The target is UPF0102 protein ACD_49C00034G0005, from an uncultured bacterium.

Target sequence: MLSNKNDPSCHFERSEKSISNKKTWDRWELIAIYFLQKKWYKIIDSNYKISGGEVDIIANFNWKTIFIEVKYRKNLSHGIPEESLSKTKKKNILKVIKYYILKNKIKEEDIRFEFIAITEVNEKAKINHFKDVEL

Starting binder sequence: QESYTISKKTLRLLAPLLQMRPKLMQDLKENKGKGSKEAKREAKKLMSLSKPEMKDFDAALFNSSDEAEEAIEAAAKKLESASEKLKRLLAQ

The predicted pose of the binder on its target:
């Protein structure tokens, strides 16, 4: 009995949509990483995940550890960084940050949170980098 | 706050180009030590090509011109062709 052949209905469309959404998000993270590297950020990790939270990018810049979230929005999604992140998302990011700095013995004064928004409007794409965002 | 504006076409071309290197690294990791002599040669060539061509990416981000888009498209085509050839060789 062949397991993969016996489950064909979900592999084609639903799996492809899930994978496509994941690929789109990874794609935008790579663009953000390229942008950060041009600005002399040193990328330490990406898609850093613990139980209860995830941060898209961890980097070093100017002796600080920088945690960066990347968000892609199609069409006119407007908002300042704080309005772009739900209270629950901010809480989960803080869990990751606390875990990471404790594990790596990093001082809270030596960290920063940043946000990168990639927005498509008409035939243009805007890449906004918000530094030193409060959580 | 820093901001960059590029064409939607440039964004859509740049994204898959940037995905090629980590995808290549993952494929090579999964198949390390395997494959023919030809596959090993092609992988070595592709690793050399897959490092970001910073000049091409800079042109796309800073110039937002038809020339920048042509350069990105050419680089993406070259890397995609080499990646496809390597995948065929590793699947044998």

All structures and effects described here were predicted computationally, and none has been checked by experiment.

## Variant 1: I6E/M54D

The double substitution I6E/M54D was expected to reduce affinity sharply. In the starting binder, Ile6 of the β-strand formed a backbone hydrogen bond with the target's Ala125, while Met54 in helix 3 rested against the target's Tyr34. The variant could not be placed reliably on the target. Both substitutions exchanged a nonpolar side chain for a carboxylate, which is costly to remove from water, and either could have been responsible. The starting design remained the parent sequence.

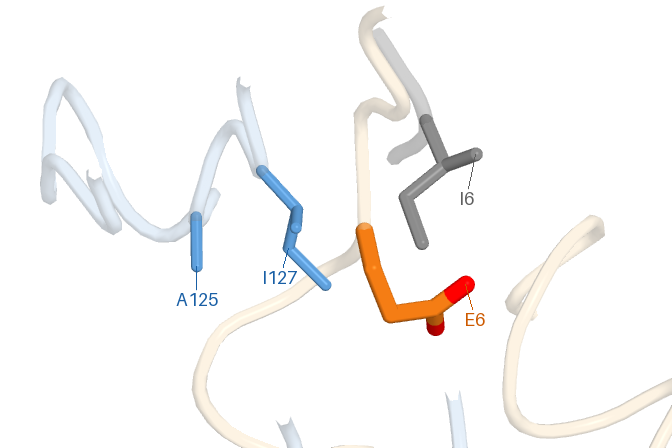
I6E beside Ala125 and Ile127, with the old side chain in gray, the new one in orange and target residues in blue. Here and below, any dashes link polar atoms that lie close in one sampled model; the text goes by what most predictions agree on, which may be fewer bonds.

## Variant 2: A15E/L18F

With A15E/L18F, computed binding went down. Both positions lay in helix 1, where Ala15 had fitted against the target's Arg27 and Ile31, and Leu18 against its Leu30, Ile31 and Tyr34. No dependable binding geometry emerged. Glutamate might have paired with Arg27, but it would also have brought a charge close to Ile31, and the rigid phenylalanine ring may have fitted less well than leucine. Neither was retained.

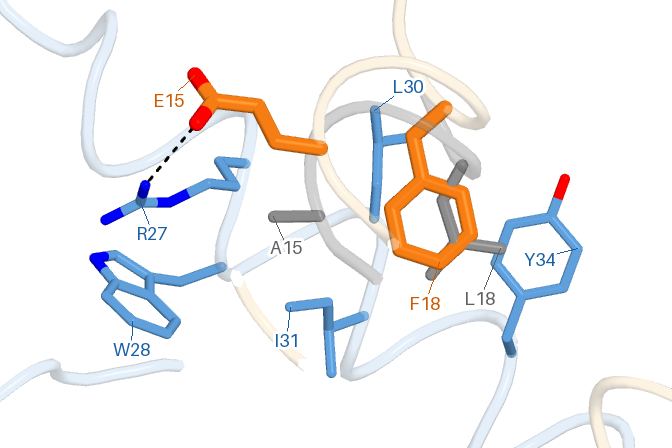
A15E and L18F with target residues Arg27, Trp28, Leu30, Ile31 and Tyr34.

## Variant 3: E2Q/L11Y

The E2Q/L11Y variant ranked worse than the parent sequence. Glu2 in the binder's strand had formed salt bridges with the target's Lys39 and Lys131. Leu11 in helix 1 had nestled among target residues Trp28, Ile31, Ile118, Glu120 and Ala125. The variant's position on the target was uncertain, so lost charge pairing and crowding of this largely nonpolar pocket were both plausible causes.

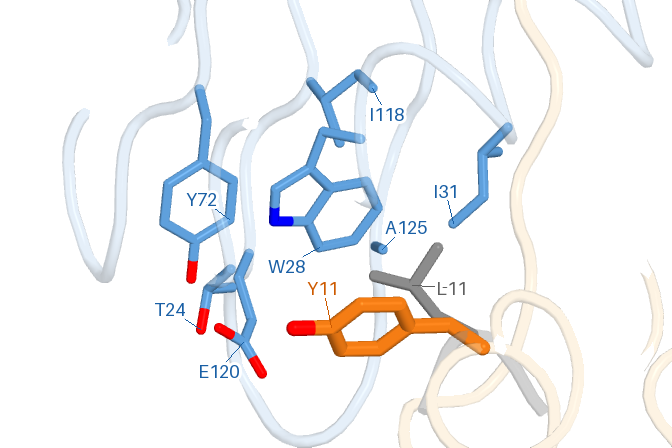
L11Y among target residues including Trp28, Ile31, Ile118, Glu120 and Ala125.

## Variant 4: K8A/K51G

K8A/K51G left computed binding essentially unchanged. In helix 1, Ala8 lost the hydrogen bond that lysine had made to the backbone of the target's Asn122, but still touched Glu120 and Glu123 and kept the backbone hydrogen bond to Glu123. Position 51, in helix 3, made no persistent target contact as either residue. The long lysine at position 8 therefore seemed dispensable, although opposing effects could have cancelled. The parent sequence stayed the same.

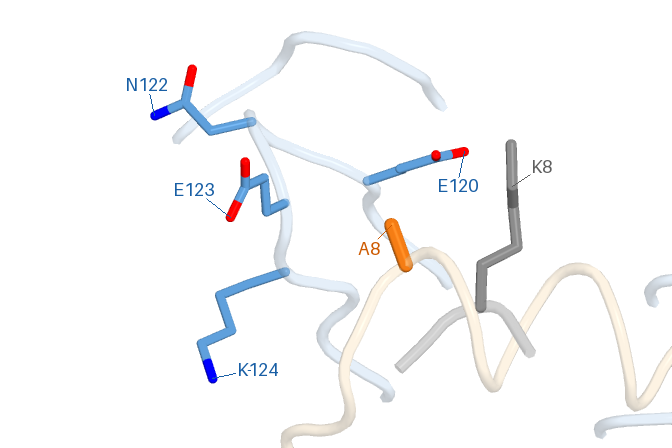
K8A with the target's Glu120, Asn122, Glu123 and Lys124.

## Variant 5: K8A/P22S

K8A/P22S came out far ahead in the prediction. Ala8 again gave up the bond to the target's Asn122, and this time also touched Lys124. In helix 1, Pro22 had only grazed the target's Leu30, whereas Ser22 lay against Leu30 and Trp25 and hydrogen-bonded to the latter. The binder's Tyr4 also reached the target's Lys38.

Serine has a hydroxyl and a backbone NH that proline lacks, and may have let the helix settle more closely. Comparison with variant 4 pointed toward P22S, but neither substitution was tested alone. Both were carried into the new parent sequence.

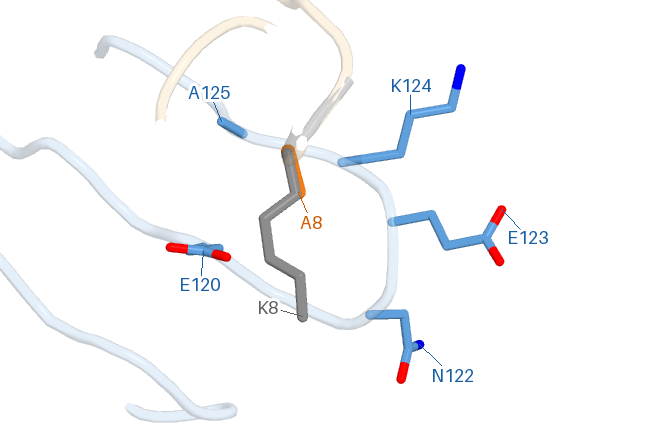
K8A beside the target's Glu120 and the segment from Asn122 to Ala125.

## Variant 6: S3Y/L18W

The S3Y/L18W variant was expected to be a much weaker binder. Ser3 had lain against Lys126 and Asn128 on the target's strand, and Leu18 against Leu30, Ile31 and Tyr34 on its helix. The model found no convincing arrangement for the complex. As in variant 2, an aromatic ring at position 18 accompanied a loss, suggesting limited room there, though Tyr3 could also have interfered.

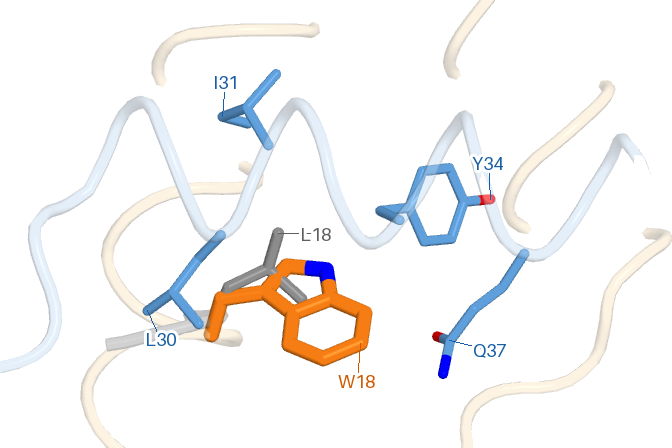
L18W, laid onto the earlier design's pose, with target residues Leu30, Ile31, Tyr34 and Gln37.

## Variant 7: I6S

On its own, I6S ranked far worse. Ser6 preserved the backbone hydrogen bond to the target's Ala125 but lost the contact that isoleucine made with Ile127 in the parent sequence. The binder shifted, and its Arg12 came near the like-charged Arg27 of the target. Together with variant 1, this suggested that backbone pairing needed the support of a nonpolar side chain. Isoleucine, being β-branched, is also well suited to a strand.

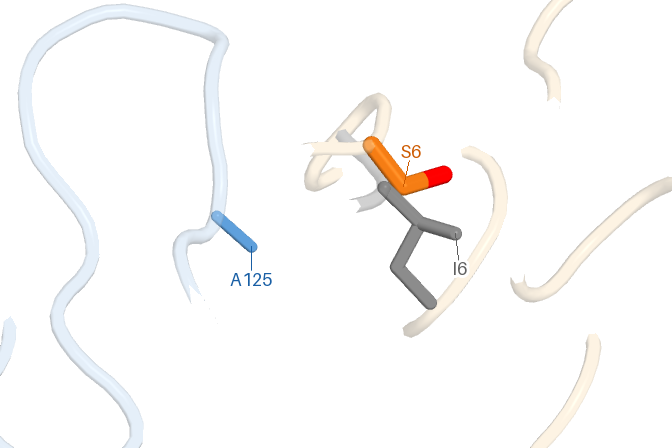
I6S near the target's Ala125, with the old binder laid onto the new pose.

## Variant 8: Q1L/F62W

Computed binding fell with Q1L/F62W. At the binder's N-terminus, Leu1 kept glutamine's contact with the target's Phe130 and added Asn128. In helix 3, Phe62 had touched the target's Phe35 and Lys38, but Trp62 held only Phe35, and the binder's Tyr4 also lost Lys38. Looser packing around that lysine may have contributed, although this variant could not separate the two substitutions.

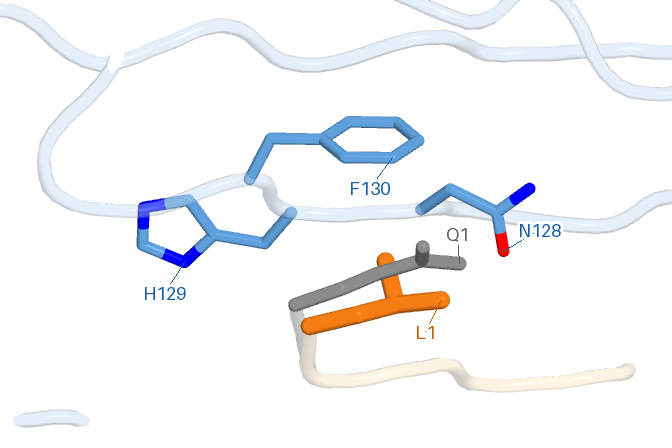
Q1L with the target's Asn128, His129 and Phe130.

## Variant 9: D58W

D58W was predicted to reduce affinity greatly. Asp58 in helix 3 had hydrogen-bonded to the target's Tyr34 and formed a salt bridge with its Lys38. Tryptophan still made a hydrogen bond to Tyr34 and lay against both residues, but could not pair with the positive charge. The binder's Tyr4, Ile6 and Leu14 also lost contacts. Added surface apparently did not compensate for the missing salt bridge and the disturbed packing.

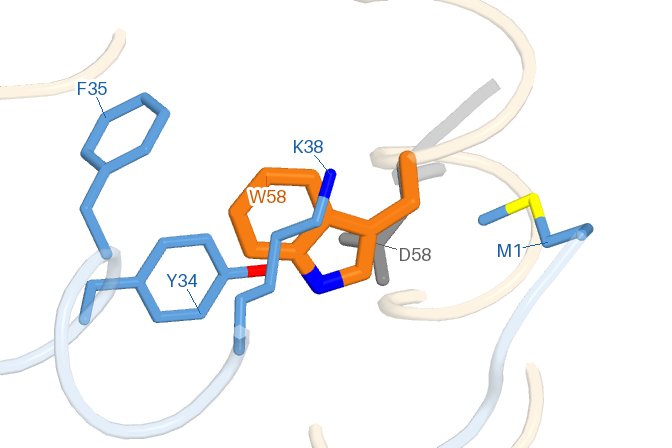
D58W near the target's Tyr34, Phe35 and Lys38, with the old binder laid onto the new pose.

## Variant 10: F62W

Tested alone, F62W came out behind in the prediction. Trp62 lost phenylalanine's contact with the target's Phe35 and only brushed Lys38. The binder's Tyr4 gained the target's Ile127 but lost Lys38 and Lys39, and Leu14 parted from Tyr34. The larger indole ring seemed to fit poorly here, which could also have accounted for the decline in variant 8.

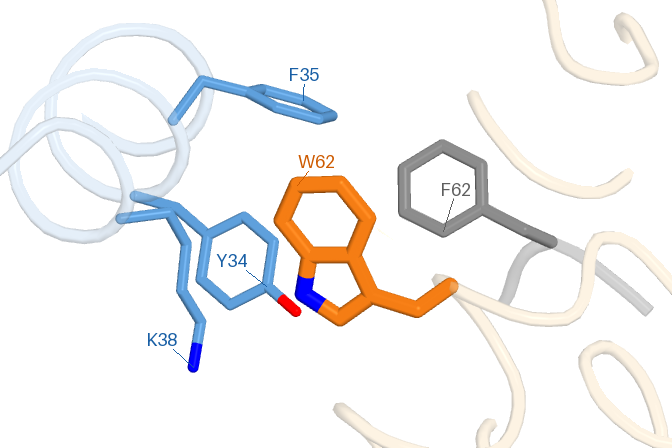
F62W with target residues Tyr34, Phe35 and Lys38.

## Variant 11: E2Q/A15F

With E2Q/A15F, computed binding dropped steeply. Gln2 kept the backbone hydrogen bond to the target's His129, but a neutral hydrogen bond to Lys39 replaced the salt bridges to Lys39 and Lys131. Phe15 added the target's Trp28 to alanine's contacts with Arg27 and Ile31, while the binder's Leu11 and Ile6 lost Ile118 and Ile127, respectively. The ring may have propped helix 1 away from the target, but its effect could not be distinguished from the loss of charge.

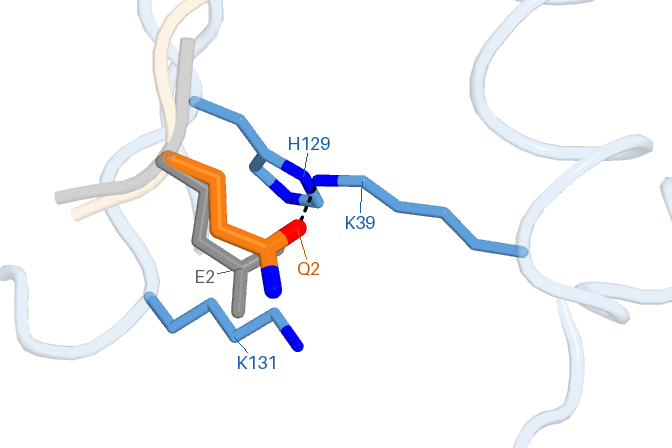
E2Q with the target's Lys39, His129 and Lys131.

## Variant 12: Y4V/L18M

Y4V/L18M ranked far below the parent sequence. In the binder's strand, Tyr4 had spanned the target's Phe35, Lys38 and Lys39. Valine kept Phe35 and the backbone hydrogen bond to Ile127, but no longer reached the lysines. Met18 retained leucine's partners, although the binder's Leu14 lost the target's Tyr34. The shorter reach at position 4 was the more visible change, but methionine's greater flexibility may also have carried a cost.

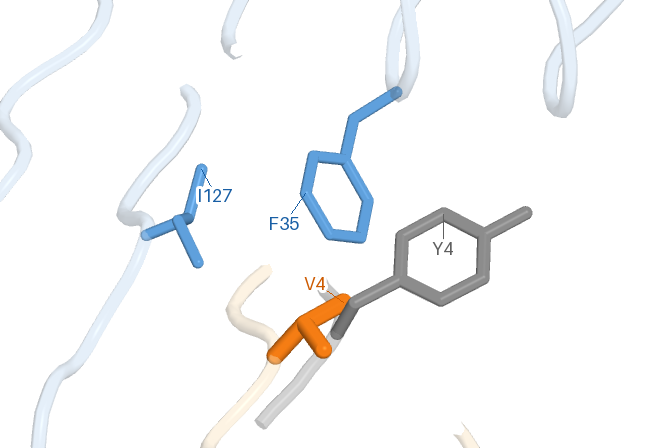
Y4V beside the target's Phe35 and Ile127, with the old binder laid onto the new pose.

## Variant 13: L14V

The single substitution L14V was expected to give a far weaker binder. Leu14 in helix 1 had bridged the target's Ile31 and Tyr34, whereas valine lost Tyr34 and scarcely reached Ile31. The binder's Tyr4, Ile6 and Leu11 also shed contacts. Valine is shorter than leucine and less favorable in helices, so nonpolar character alone was apparently not enough at this position.

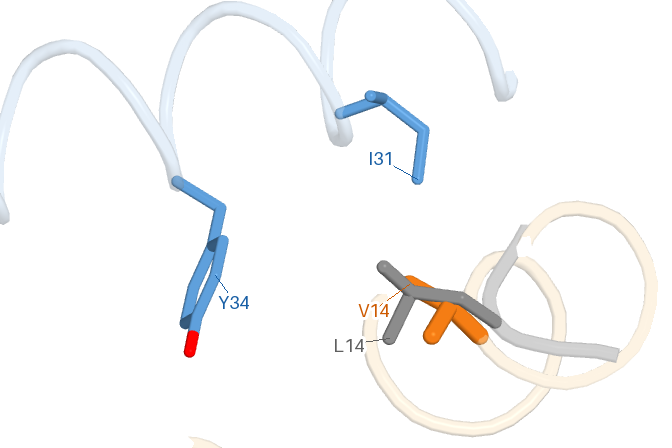
L14V with the target's Ile31 and Tyr34.

## Variant 14: R12H

R12H was expected to enhance affinity. Arg12 in helix 1 had formed a salt bridge with the target's Glu120. Histidine instead hydrogen-bonded to Glu120 and lay against both that residue and Trp28. Its compact ring probably suited a site with an acidic group beside an aromatic one, since it kept a polar interaction while adding packing. This variant became the parent sequence.

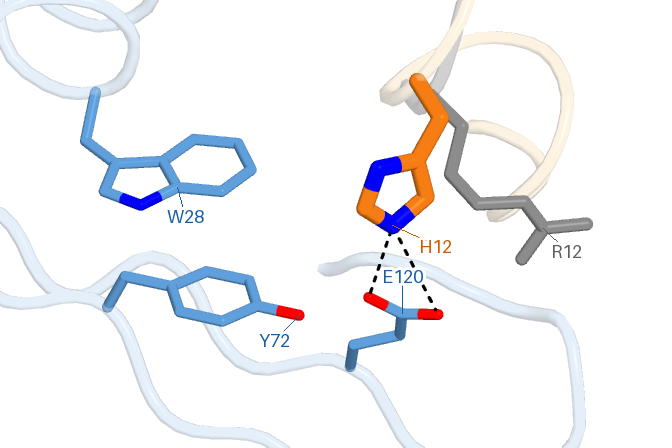
R12H with target residues Trp28, Tyr72 and Glu120.

## Variant 15: Q1I

Against the new parent sequence, Q1I ranked worse. Ile1 touched the target's Phe130 just as glutamine had. Nearby, the binder's Ser3 exchanged its packing against the target's Lys126 and Asn128 for a hydrogen bond to Asn128. These small changes did not clearly explain the result, but neither this variant nor variant 8 showed a benefit from a nonpolar first residue.

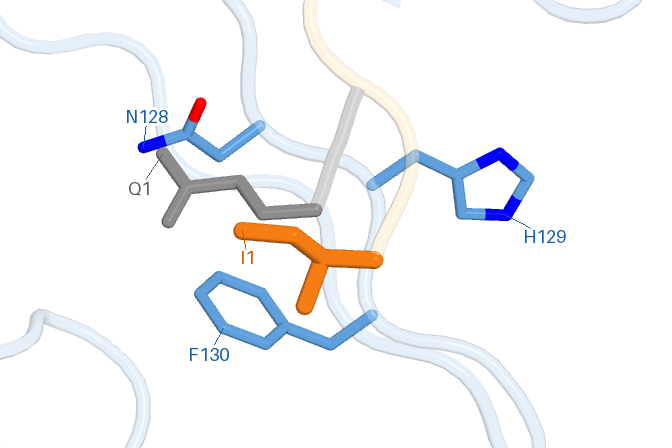
Q1I with the target's Asn128, His129 and Phe130.

## Variant 16: A8Y

A8Y came out far behind in the prediction. Tyr8 had the same target partners as alanine, Glu120 and Glu123, and kept the backbone hydrogen bond. Along the binder's strand, however, Ser3, Tyr4 and Ile6 lost the target's Lys126, Lys38 and Ile127, respectively. Flexible lysine had been accommodated at position 8, so a broad, rigid ring may have disturbed the adjoining strand in a way that length alone did not.

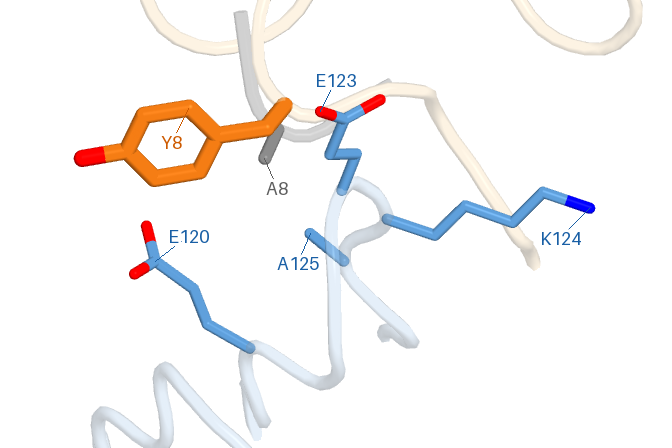
A8Y among target residues Glu120, Glu123, Lys124 and Ala125.

## Variant 17: S3K/L14Q

For S3K/L14Q, computed binding went down markedly. The variant had no well-defined position on the target, so its contacts could not be read. Lys3 would have placed a positive charge near the target's Lys126, where serine had rested. Gln14 would have put a polar amide where leucine had met the target's Ile31 and Tyr34. Either mismatch could have contributed.

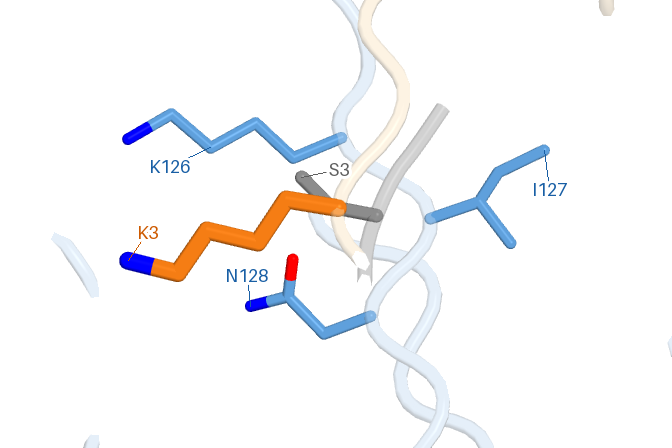
S3K with the target's Lys126, Ile127 and Asn128.

## Variant 18: L11H

The L11H variant was expected to bind much more weakly. Leu11 had been enclosed by the target's Trp28, Ile31, Ile118 and Ala125, and with histidine the complex could not be modelled with confidence. A flat, polar ring probably matched this nonpolar pocket poorly, consistent with the tyrosine in variant 3. Histidine had helped at neighboring position 12, but there it had a hydrogen-bonding partner.

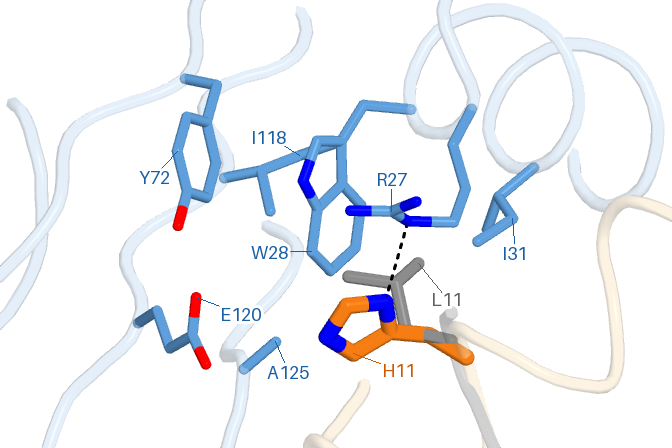
L11H among target residues including Trp28, Ile31, Ile118 and Ala125.

## Variant 19: S22M/A68M

S22M/A68M ranked far worse than the parent sequence. In the model of that parent, Ser22 touched only the target's Leu30, while Met22 also reached Glu16, Ile19, Ser20 and Trp25. Position 68 in helix 4 had no lasting target contact before or after. The binder's Glu2 lost its packing against the target's Lys39, and Ser3 against Lys126 and Asn128. The contacts gave no clear explanation, and an effect of Met68 on the binder's own fold remained possible.

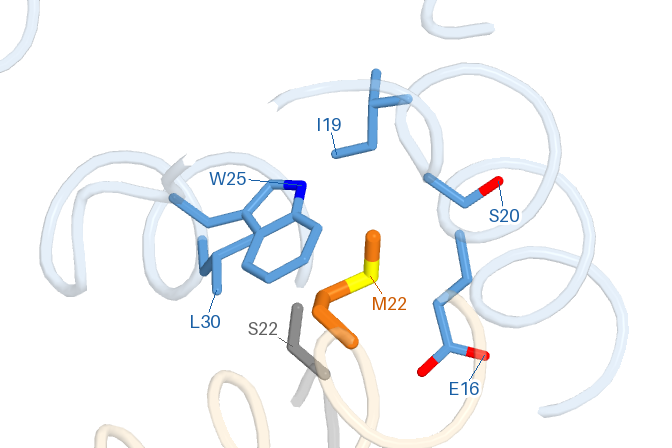
S22M near target residues Glu16, Ile19, Ser20, Trp25 and Leu30, with the old binder laid onto the new pose.

## The final design

The best design overall was variant 14, which differed from the start by K8A/R12H/P22S. It ranked far better than the starting binder, and its interface was predicted with confidence.

Final binder sequence: QESYTISAKTLHLLAPLLQMRSKLMQDLKENKGKGSKEAKREAKKLMSLSKPEMKDFDAALFNSSDEAEEAIEAAAKKLESASEKLKRLLAQ

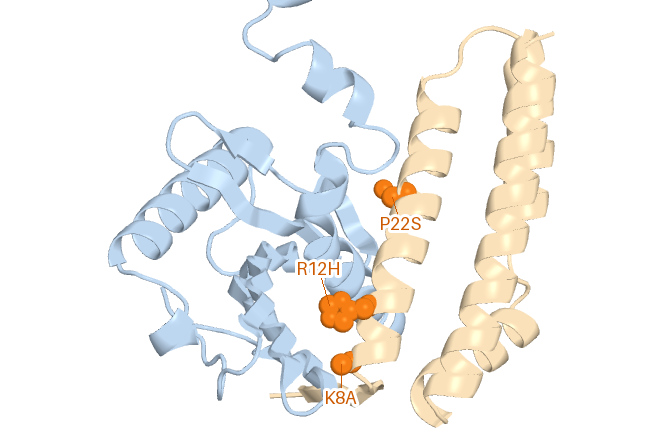
The whole final complex, with the target in pale blue, the binder in pale orange and the side chains that differ from the start as orange spheres.

## What the predictions favor

The predictions favored a binder strand paired through its backbone with the target's Ala125, Ile127 and His129. Its side chains mattered as well, most clearly nonpolar Ile6 against the target's Ile127. Variants with paired substitutions also suggested keeping an acid at position 2 for the target's Lys39 and Lys131, a small residue at position 3, and tyrosine at position 4 to span its Phe35, Lys38 and Lys39.

In helix 1, the preferred residues were Leu11 in the pocket beside the target's Trp28 and Ile118, Leu14 across Ile31 and Tyr34, and His12 against Trp28 and Glu120. Alanine at position 8 fared far better than tyrosine, while Ala15, Leu18 and Ser22 were supported only by paired substitutions. In helix 3, the models favored Asp58 for the target's Tyr34 and Lys38, and Phe62 for its Phe35 and Lys38.

The changes to avoid were polar residues at positions 6 and 11, a shorter side chain at 14, isoleucine at 1, and bulkier rings at 8, 58 and 62. Across the series, predicted binding appeared to depend more on matching each site's shape and polarity than on enlarging the side chain.